# Design review: a minibinder for a fibronectin type III domain

## The starting interface

The starting design was an 80-residue minibinder against a fibronectin type III domain-containing protein from Cellulosimicrobium. All structures and outcomes here were computed, and no affinity was measured.

Target: QLKVLGKPEAPATPQVLEVRSKTVVLTWDPPNNNGADITGYTVRSQNGYEKACGTTTCTLDGLTNNVEYTFTVYATNAVGDGPASPASAVARPDEKPDPPAAPTLEFGDTSLT

Starting design: SNAIVDRVRVRVFDEDETLLLKDETFTGVDISKPLIVRVDDSKTEGVDVDKAVAITEVIKLNGRSYPWRVTAEEMEIIRN

A model of the two together, with the target as the first chain:
Amino acid sequence: QLKVLGKPEAPATPQVLEVRSKTVVLTWDPPNNNGADITGYTVRSQNGYEKACGTTTCTLDGLTNNVEYTFTVYATNAVGDGPASPASAVARPDEKPDPPAAPTLEFGDTSLT
Amino acid sequence: SNAIVDRVRVRVFDEDETLLLKDETFTGVDISKPLIVRVDDSKTEGVDVDKAVAITEVIKLNGRSYPWRVTAEEMEIIRN
Repeated sequence: QLKVLGKPEAPATPQVLEVRSKTVVLTWDPPNNNGADITGYTVRSQNGYEKACGTTTCTLDGLTNNVEYTFTVYATNAVGDGPASPASAVARPDEKPDPPAAPTLEFGDTSLT
Repeated sequence: SNAIVDRVRVRVFDEDETLLLKDETFTGVDISKPLIVRVDDSKTEGVDVDKAVAITEVIKLNGRSYPWRVTAEEMEIIRN
């Protein structure tokens, strides 16, 4: 009859869903909550970035383009903060150029120019 | 977009993308304007040039590259 509550377990490795300019979208499965509802998550990078996330898919903005990031996530419940997940795959935000104009193709005898 | 472009590489293929007809790199270009790629007739034996495919690859100064596949319908094709 005694119910023991604990901090959440570590999430499994978070997955990188999307990488775009200054931005990564990260997702994970909710971990075992050990008897108390999860109230939120915290994402951290290896270089000191940190963001609170209310759900298991989180848009990480304000990143620096051309910097390689890895991310860990931990869950929080009323008991406290659980341990961090393993690190995600490397994500490297970058700004995609505008689509170039379609080329013009000229077929012929190029020796005559 | 304000991406800093280093160069643009255009590769021209037959319809099935199995035969490379031209591979040309352009520097100092405005990507909003069509690049003119000239392919010599010696490369086109047995090729329906009106169905050619191009891959236009924009290469940034930071070394990242982004390809676009361009079909014949999207290009102006001129036979001289």

The binder held the target's extended C-terminal stretch. Binder residues 35–41 and 76–80 flanked target Thr104–Gly108 with backbone hydrogen bonds. Binder Thr56, Val58, Tyr66 and Trp68 covered the proline-rich run from target Lys96 to Pro100, while binder Lys60 formed a salt bridge with target Asp94.

## The proline-rich run and its acidic edge

Round 1 made V58S and Y66M: a far worse predicted binder. Binder Val58 had touched target Pro97 and Pro100, but serine reached only Pro97. Methionine lost the tyrosine's hydrogen bond to target Asp94 and its contact with Lys96. Together they probably left the prolines less well covered, and the starting design stayed the current lead.

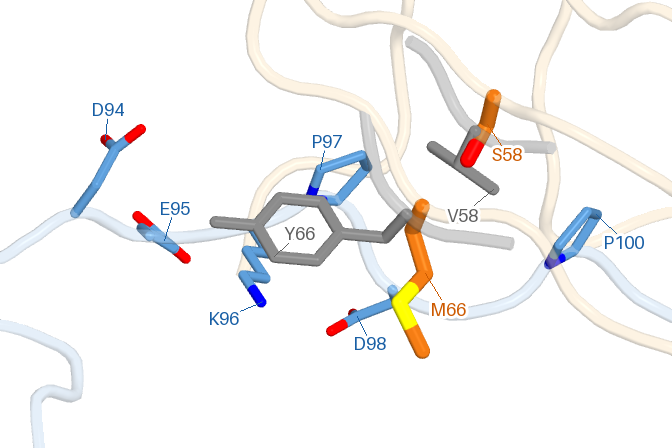
V58S and Y66M beside target Asp94–Asp98 and Pro100, with old side chains gray, new ones orange and target residues blue. In every panel, a dashed line is a polar contact in that particular model; the discussion ignores those that don't recur across predictions.

Round 2 combined K33T, V37A, K60Q and I78F, which, from what the model said, likely enhanced binding. Binder Gln60 gave up the salt bridge but lay against target Asp94 and Pro97, and binder residues 2–4 gained contacts with Asp94 and Glu95. The other three positions kept their contacts. No single change could be credited, and all four entered the current lead.

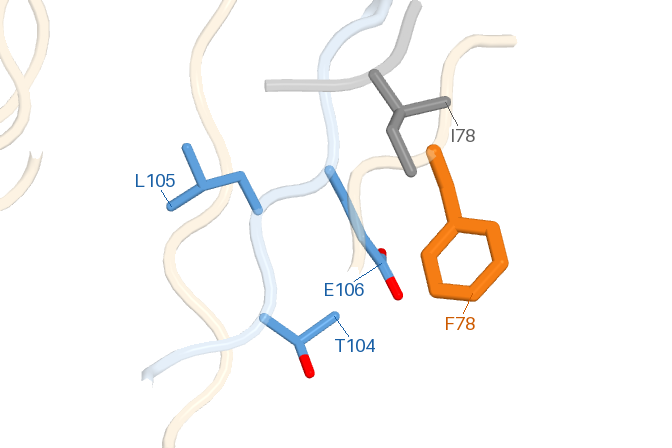
I78F beside target Thr104, Leu105 and Glu106.

Round 3 tried A52V and R64F, which per the model probably lowered affinity. Binder Val52 gained contact with target Phe107, and Phe64 traded the arginine's hydrogen bond to the target Val19 backbone for contact with Glu18. Binder Ser1 also lost contacts with target Lys96–Asp98, perhaps outweighing the new packing.

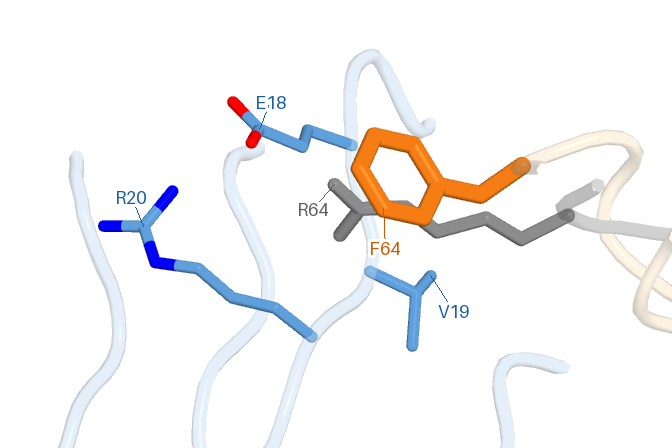
R64F beside target Glu18, Val19 and Arg20.

In round 4, the T33K and Q60E variant showed greatly reduced predicted binding. Binder residue 33 only grazed target Ala101 in either form. Glu60, however, lost the glutamine's packing and its hydrogen bond to the target Glu95 backbone. Repulsion from target Asp94 and Glu95 was a plausible cause.

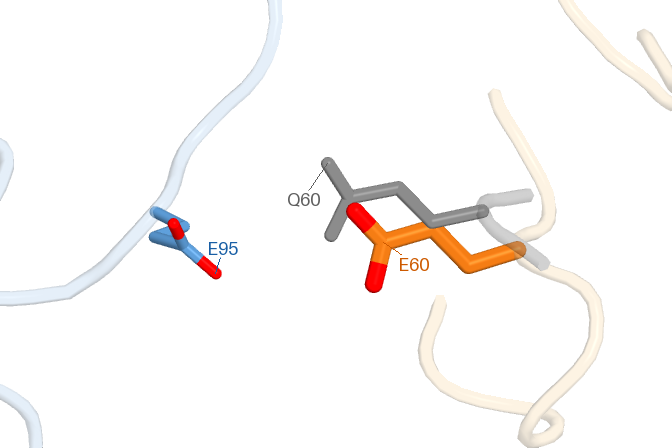
Q60E near target Glu95, with the old binder laid onto the new pose.

## The strand pairing and its flanks

Round 5 made W68M, I77L and F78H: a far worse predicted binder, with no reliable pose. Binder Trp68 had spanned target Pro97–Pro100, Ile77 had touched Leu105 and Phe107, and Phe78 had rested on Thr104 and Glu106. Aromatic rings stack well on prolines, so losing the tryptophan was a reasonable suspect, though unproven.

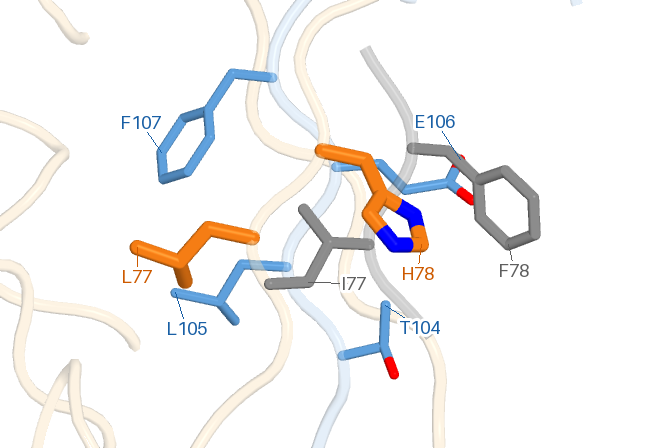
F78H and I77L with target Thr104–Phe107.

Round 6 combined N2S, E74M and E76L, which, from what the model said, likely diminished binding sharply. The complex could not be placed with confidence. Binder Asn2 and Glu76 had bonded through their backbones to target Glu95 and Leu105 respectively, and Glu74 had only brushed Ala102, so the old contacts did not explain the loss.

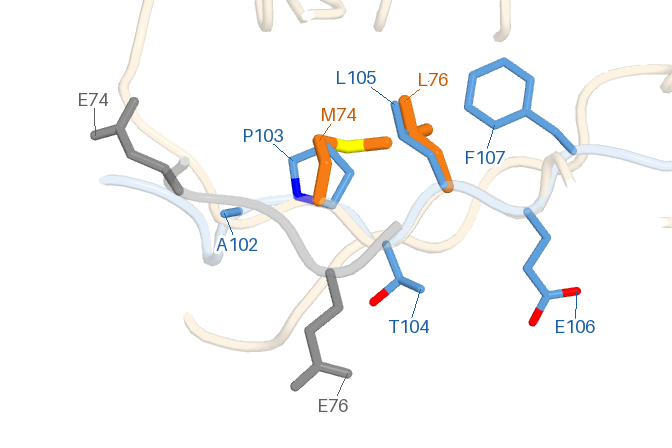
E76L and E74M near target Ala102–Phe107, with the variant laid onto the earlier design's pose.

Round 7 tried N2L, D40H and E74Q, which per the model probably lowered affinity greatly, again leaving the pose uncertain. Binder Asp40 had hydrogen-bonded to target Thr110, a fit that a histidine ring might disturb. Positions 2 and 74 had also changed in the previous round, so they were suspects too.

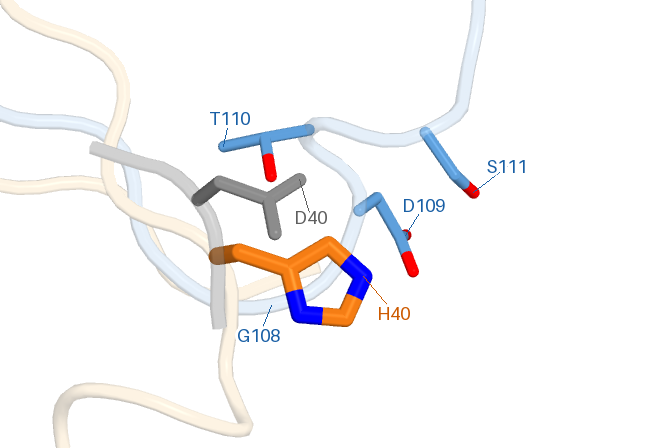
D40H with target Gly108–Ser111.

In round 8, the S32K, I36T, E76A and F78I variant showed essentially unchanged predicted binding. Binder Thr36 and Ala76 added contacts with target Thr104, Lys32 only skimmed the surface, and Ile78 kept the phenylalanine's contacts. The strand pairing survived, apparently tolerating these side chains. The current lead stood.

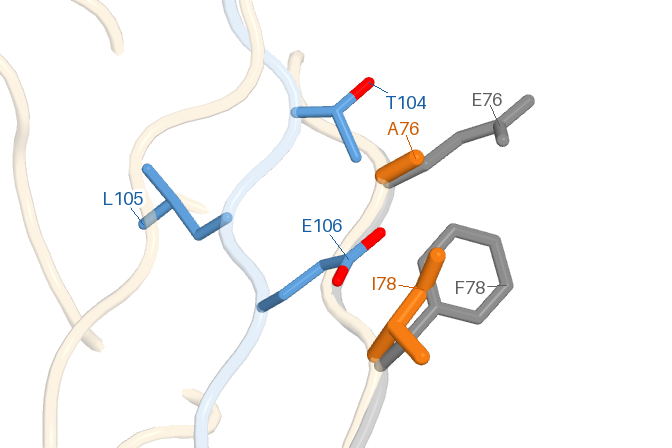
F78I and E76A beside target Thr104–Glu106.

## Target residues 17–20 and the Glu106 edge

Round 9 made D14N, R64F and V70N: a better predicted binder, and the new current lead. Binder Phe64 replaced the arginine's hydrogen bond with packing across target Leu17, Glu18 and Val19, and binder Ser65 gained a backbone bond to Arg20. Residue 14 made no lasting contact, and Asn70 still touched target Ala102 and Pro103. R64F had fared worse in round 3, where it reached only Glu18, so its value seemed to depend on the accompanying changes.

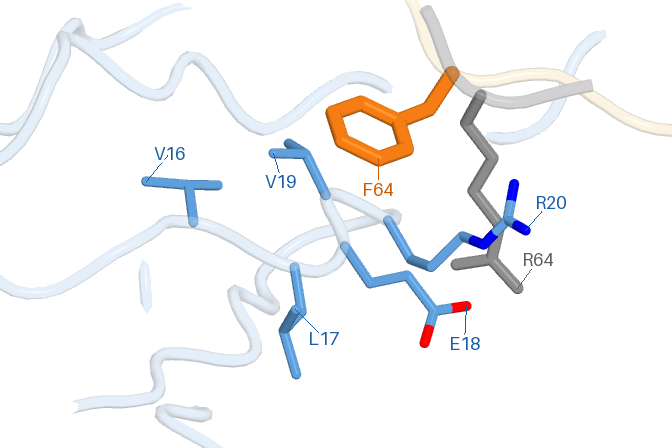
R64F beside target Val16–Arg20.

Round 10 combined D40Q and F78W, which, from what the model said, likely had little effect on binding. Binder Gln40 removed a like-charge pairing with target Asp109 but lost a bond to the Thr110 backbone, possibly an even trade. Trp78 made the same contacts as phenylalanine. Neither change was kept.

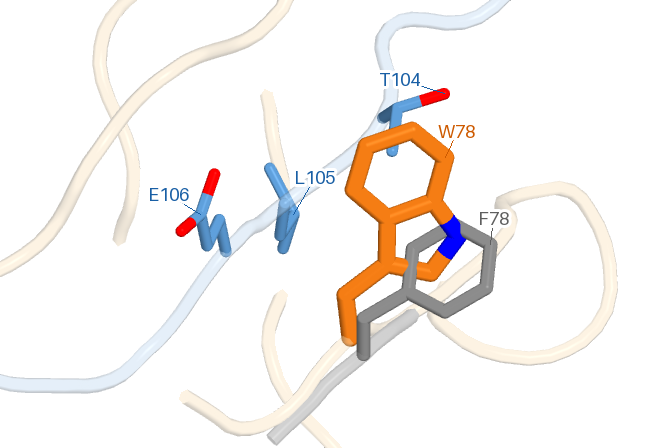
F78W beside target Thr104–Glu106.

Round 11 tried I4L and F78E, which per the model probably boosted affinity. Binder Leu4 kept the backbone bond to target Asp94. Glu78 kept its backbone bonds to target Leu105 and Phe107, but shed the ring's packing and put a negative charge near Glu106. The contacts did not account for the gain. Both changes joined the current lead.

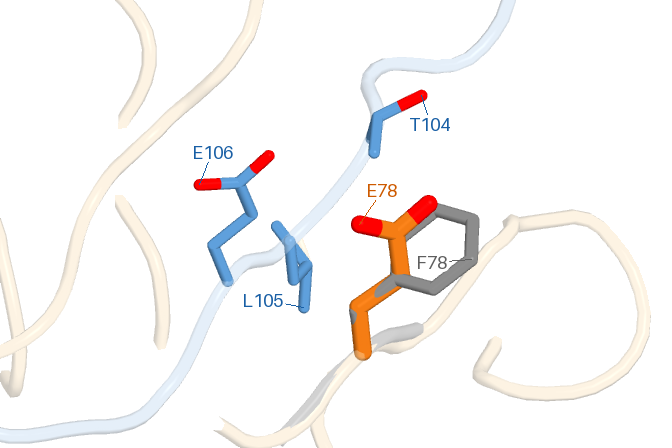
F78E beside target Thr104–Glu106.

## Along the prolines toward Arg92

In round 12, the T33L, D40N and T56Y variant showed much weaker predicted binding. Binder Leu33 stayed peripheral, and Asn40 made much the same trade as glutamine had. Tyr56 extended from target Pro100 to Pro103, while binder Val10, Ala54 and Val58 lost their contacts with those prolines. The large ring may have crowded its neighbors out.

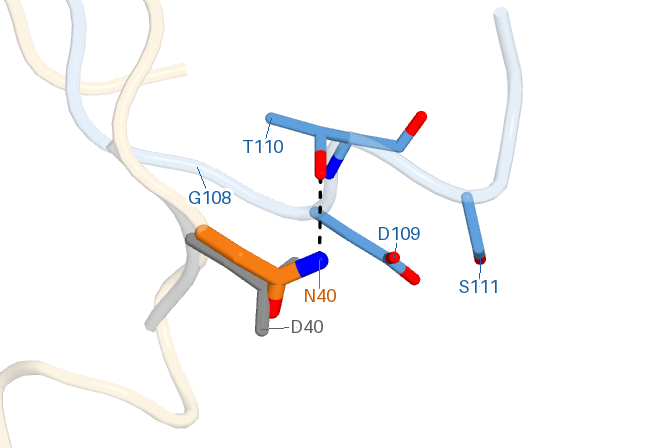
D40N beside target Gly108–Ser111.

Round 13 made A3V and V10I: a worse predicted binder. Binder residue 3 still touched target Glu95 and Pro97, and residue 10 still touched Pro103, but Ser1 lost contacts with Lys96–Asp98. The added bulk may have shifted the binder's N-terminus.

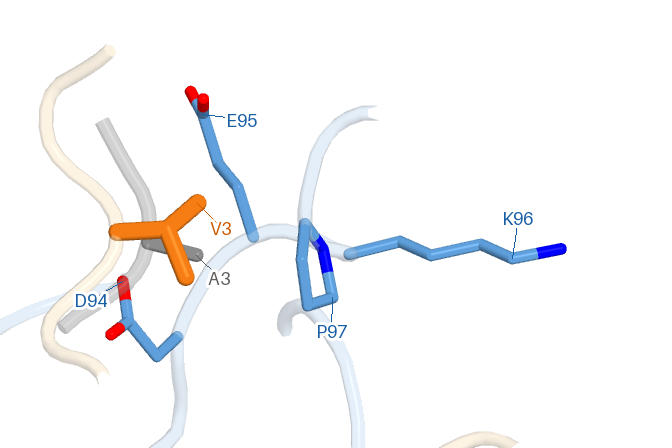
A3V beside target Asp94–Pro97.

Round 14 combined P34E and Q60M, which, from what the model said, likely diminished binding severely. Binder Glu34 exchanged packing on target Ala101 for a hydrogen bond to Thr104. Met60 kept only Pro97, as its nonpolar side chain could not replace the glutamine's hydrogen bonds to target Asp94 and Glu95. Like round 4, this suggested that the acidic edge favored a hydrogen-bond donor.

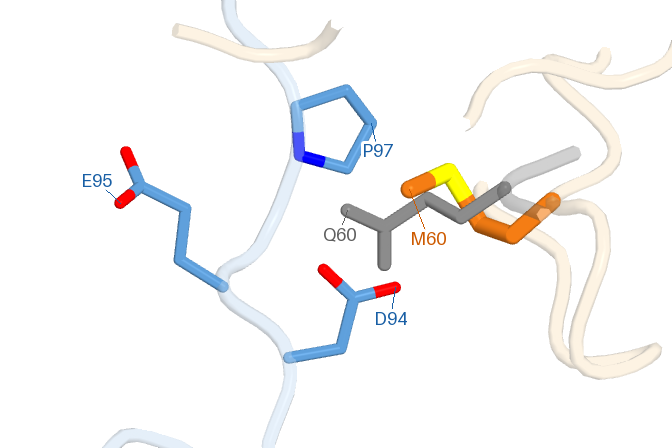
Q60M beside target Asp94, Glu95 and Pro97.

Round 15 tried S32P and N62Q, which per the model probably lowered affinity by a wide margin. Binder Pro32 remained at the fringe. Gln62 kept the bond to the target Arg92 backbone and also reached Val19 and Val90, but binder Gln60 lost its packing on Asp94 and Pro97. The longer side chain may have displaced its neighbor, or proline may have strained its own loop.

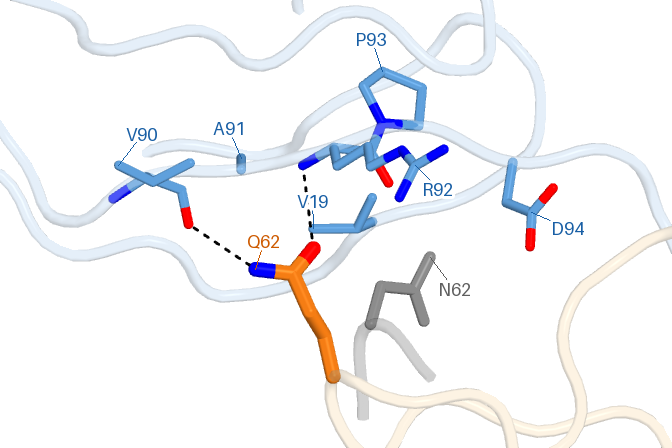
N62Q beside target Val19 and Val90–Asp94.

## The binder's last strand and its surroundings

In round 16, the I36V, N62D and E78R variant showed greatly reduced predicted binding. Binder Val36 still touched target Glu106, and Arg78 formed a salt bridge with it. Asp62 swapped the bond to the target Arg92 backbone for a salt bridge with Arg20, while binder Ser1 lost contacts with Lys96–Asp98. Two new charge pairs apparently could not offset those losses.

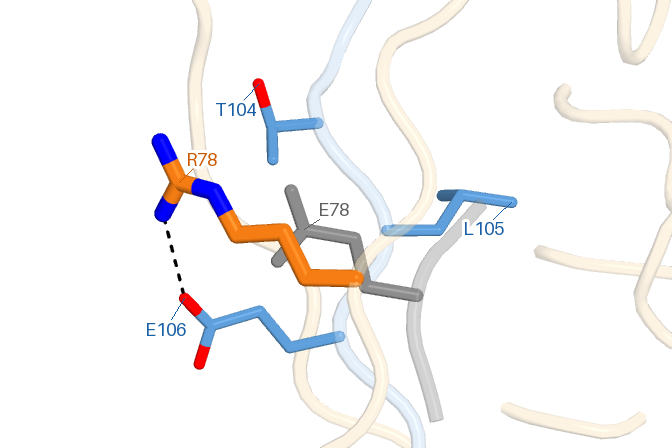
E78R beside target Thr104–Glu106.

Round 17 restored four starting residues with L4I, A37V, F64R and E78I: a far worse predicted binder. Binder residues 4, 37 and 78 kept their backbone bonds. Arg64 hardly reached the patch that phenylalanine had covered, and binder Ser65 and Tyr66 lost target Arg20. Releasing that patch was the most visible explanation, though it was not isolated.

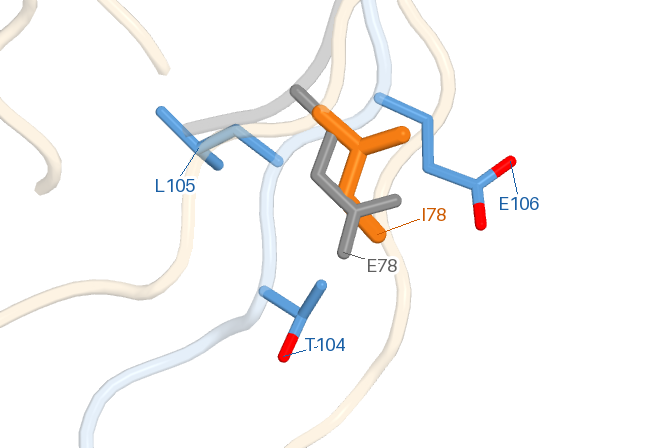
E78I beside target Thr104–Glu106.

Round 18 combined V58L and E76S, which, from what the model said, likely diminished binding steeply. Both binder positions kept their contacts, but binder Gln60 and Trp68 lost target Pro97. Leucine may have been too large for this spot, much as serine had seemed too small and polar.

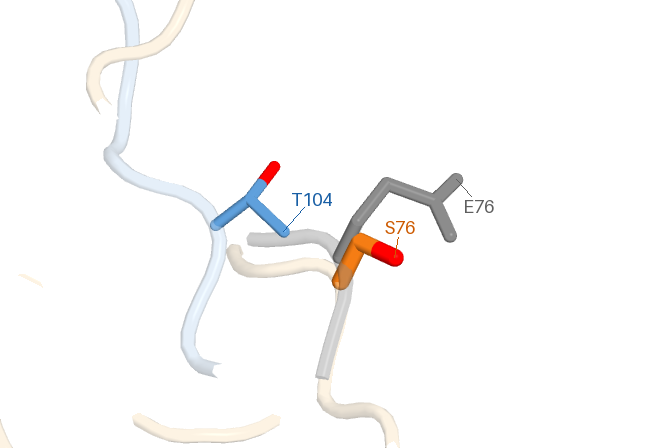
E76S beside target Thr104.

## The resulting interface

The best design came from round 11 and carried I4L, D14N, K33T, V37A, K60Q, R64F, V70N and I78E. It had a confidently modelled interface and was predicted to bind far better than the start.

Final design: SNALVDRVRVRVFNEDETLLLKDETFTGVDISTPLIARVDDSKTEGVDVDKAVAITEVIQLNGFSYPWRNTAEEMEIERN

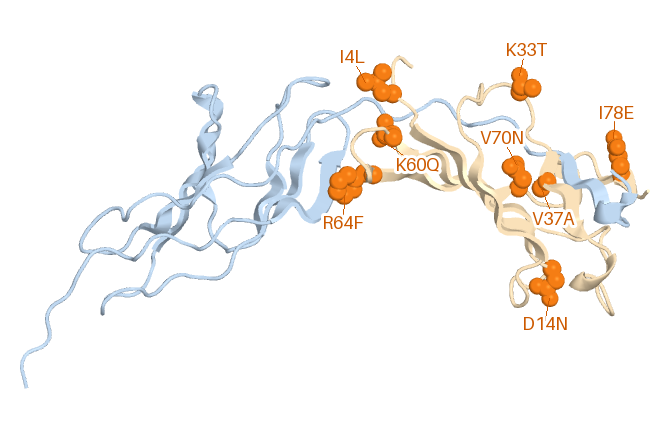
The final complex, with the target pale blue, the binder pale orange and side chains differing from the start as orange spheres.

## What the target wants

Because changes always came in groups, these preferences are inferences. The predictions favored backbone pairing on both sides of target Thr104–Gly108, with binder Val12, Val39, Val49, Met75 and Ile77 providing nonpolar cover for target Leu105 and Phe107. Binder position 78 accepted varied side chains, and pairing its charge with target Glu106 was not required.

Over the target's prolines, the predictions favored aromatic Tyr66 and Trp68 beside compact Thr56 and Val58. They favored a neutral hydrogen-bond donor, Gln60, at target Asp94 and Glu95, with Asn62 reaching the Arg92 backbone. Binder Phe64 suited the interface when it could lie across target Leu17–Val19.

The predictions argued against an acidic or nonpolar residue at binder position 60, extra bulk at 56 or 58, and changes that loosened binder Ser1 from target Lys96–Asp98. New salt bridges and contacts were poor guides to predicted binding when the packing around target Pro97 gave way.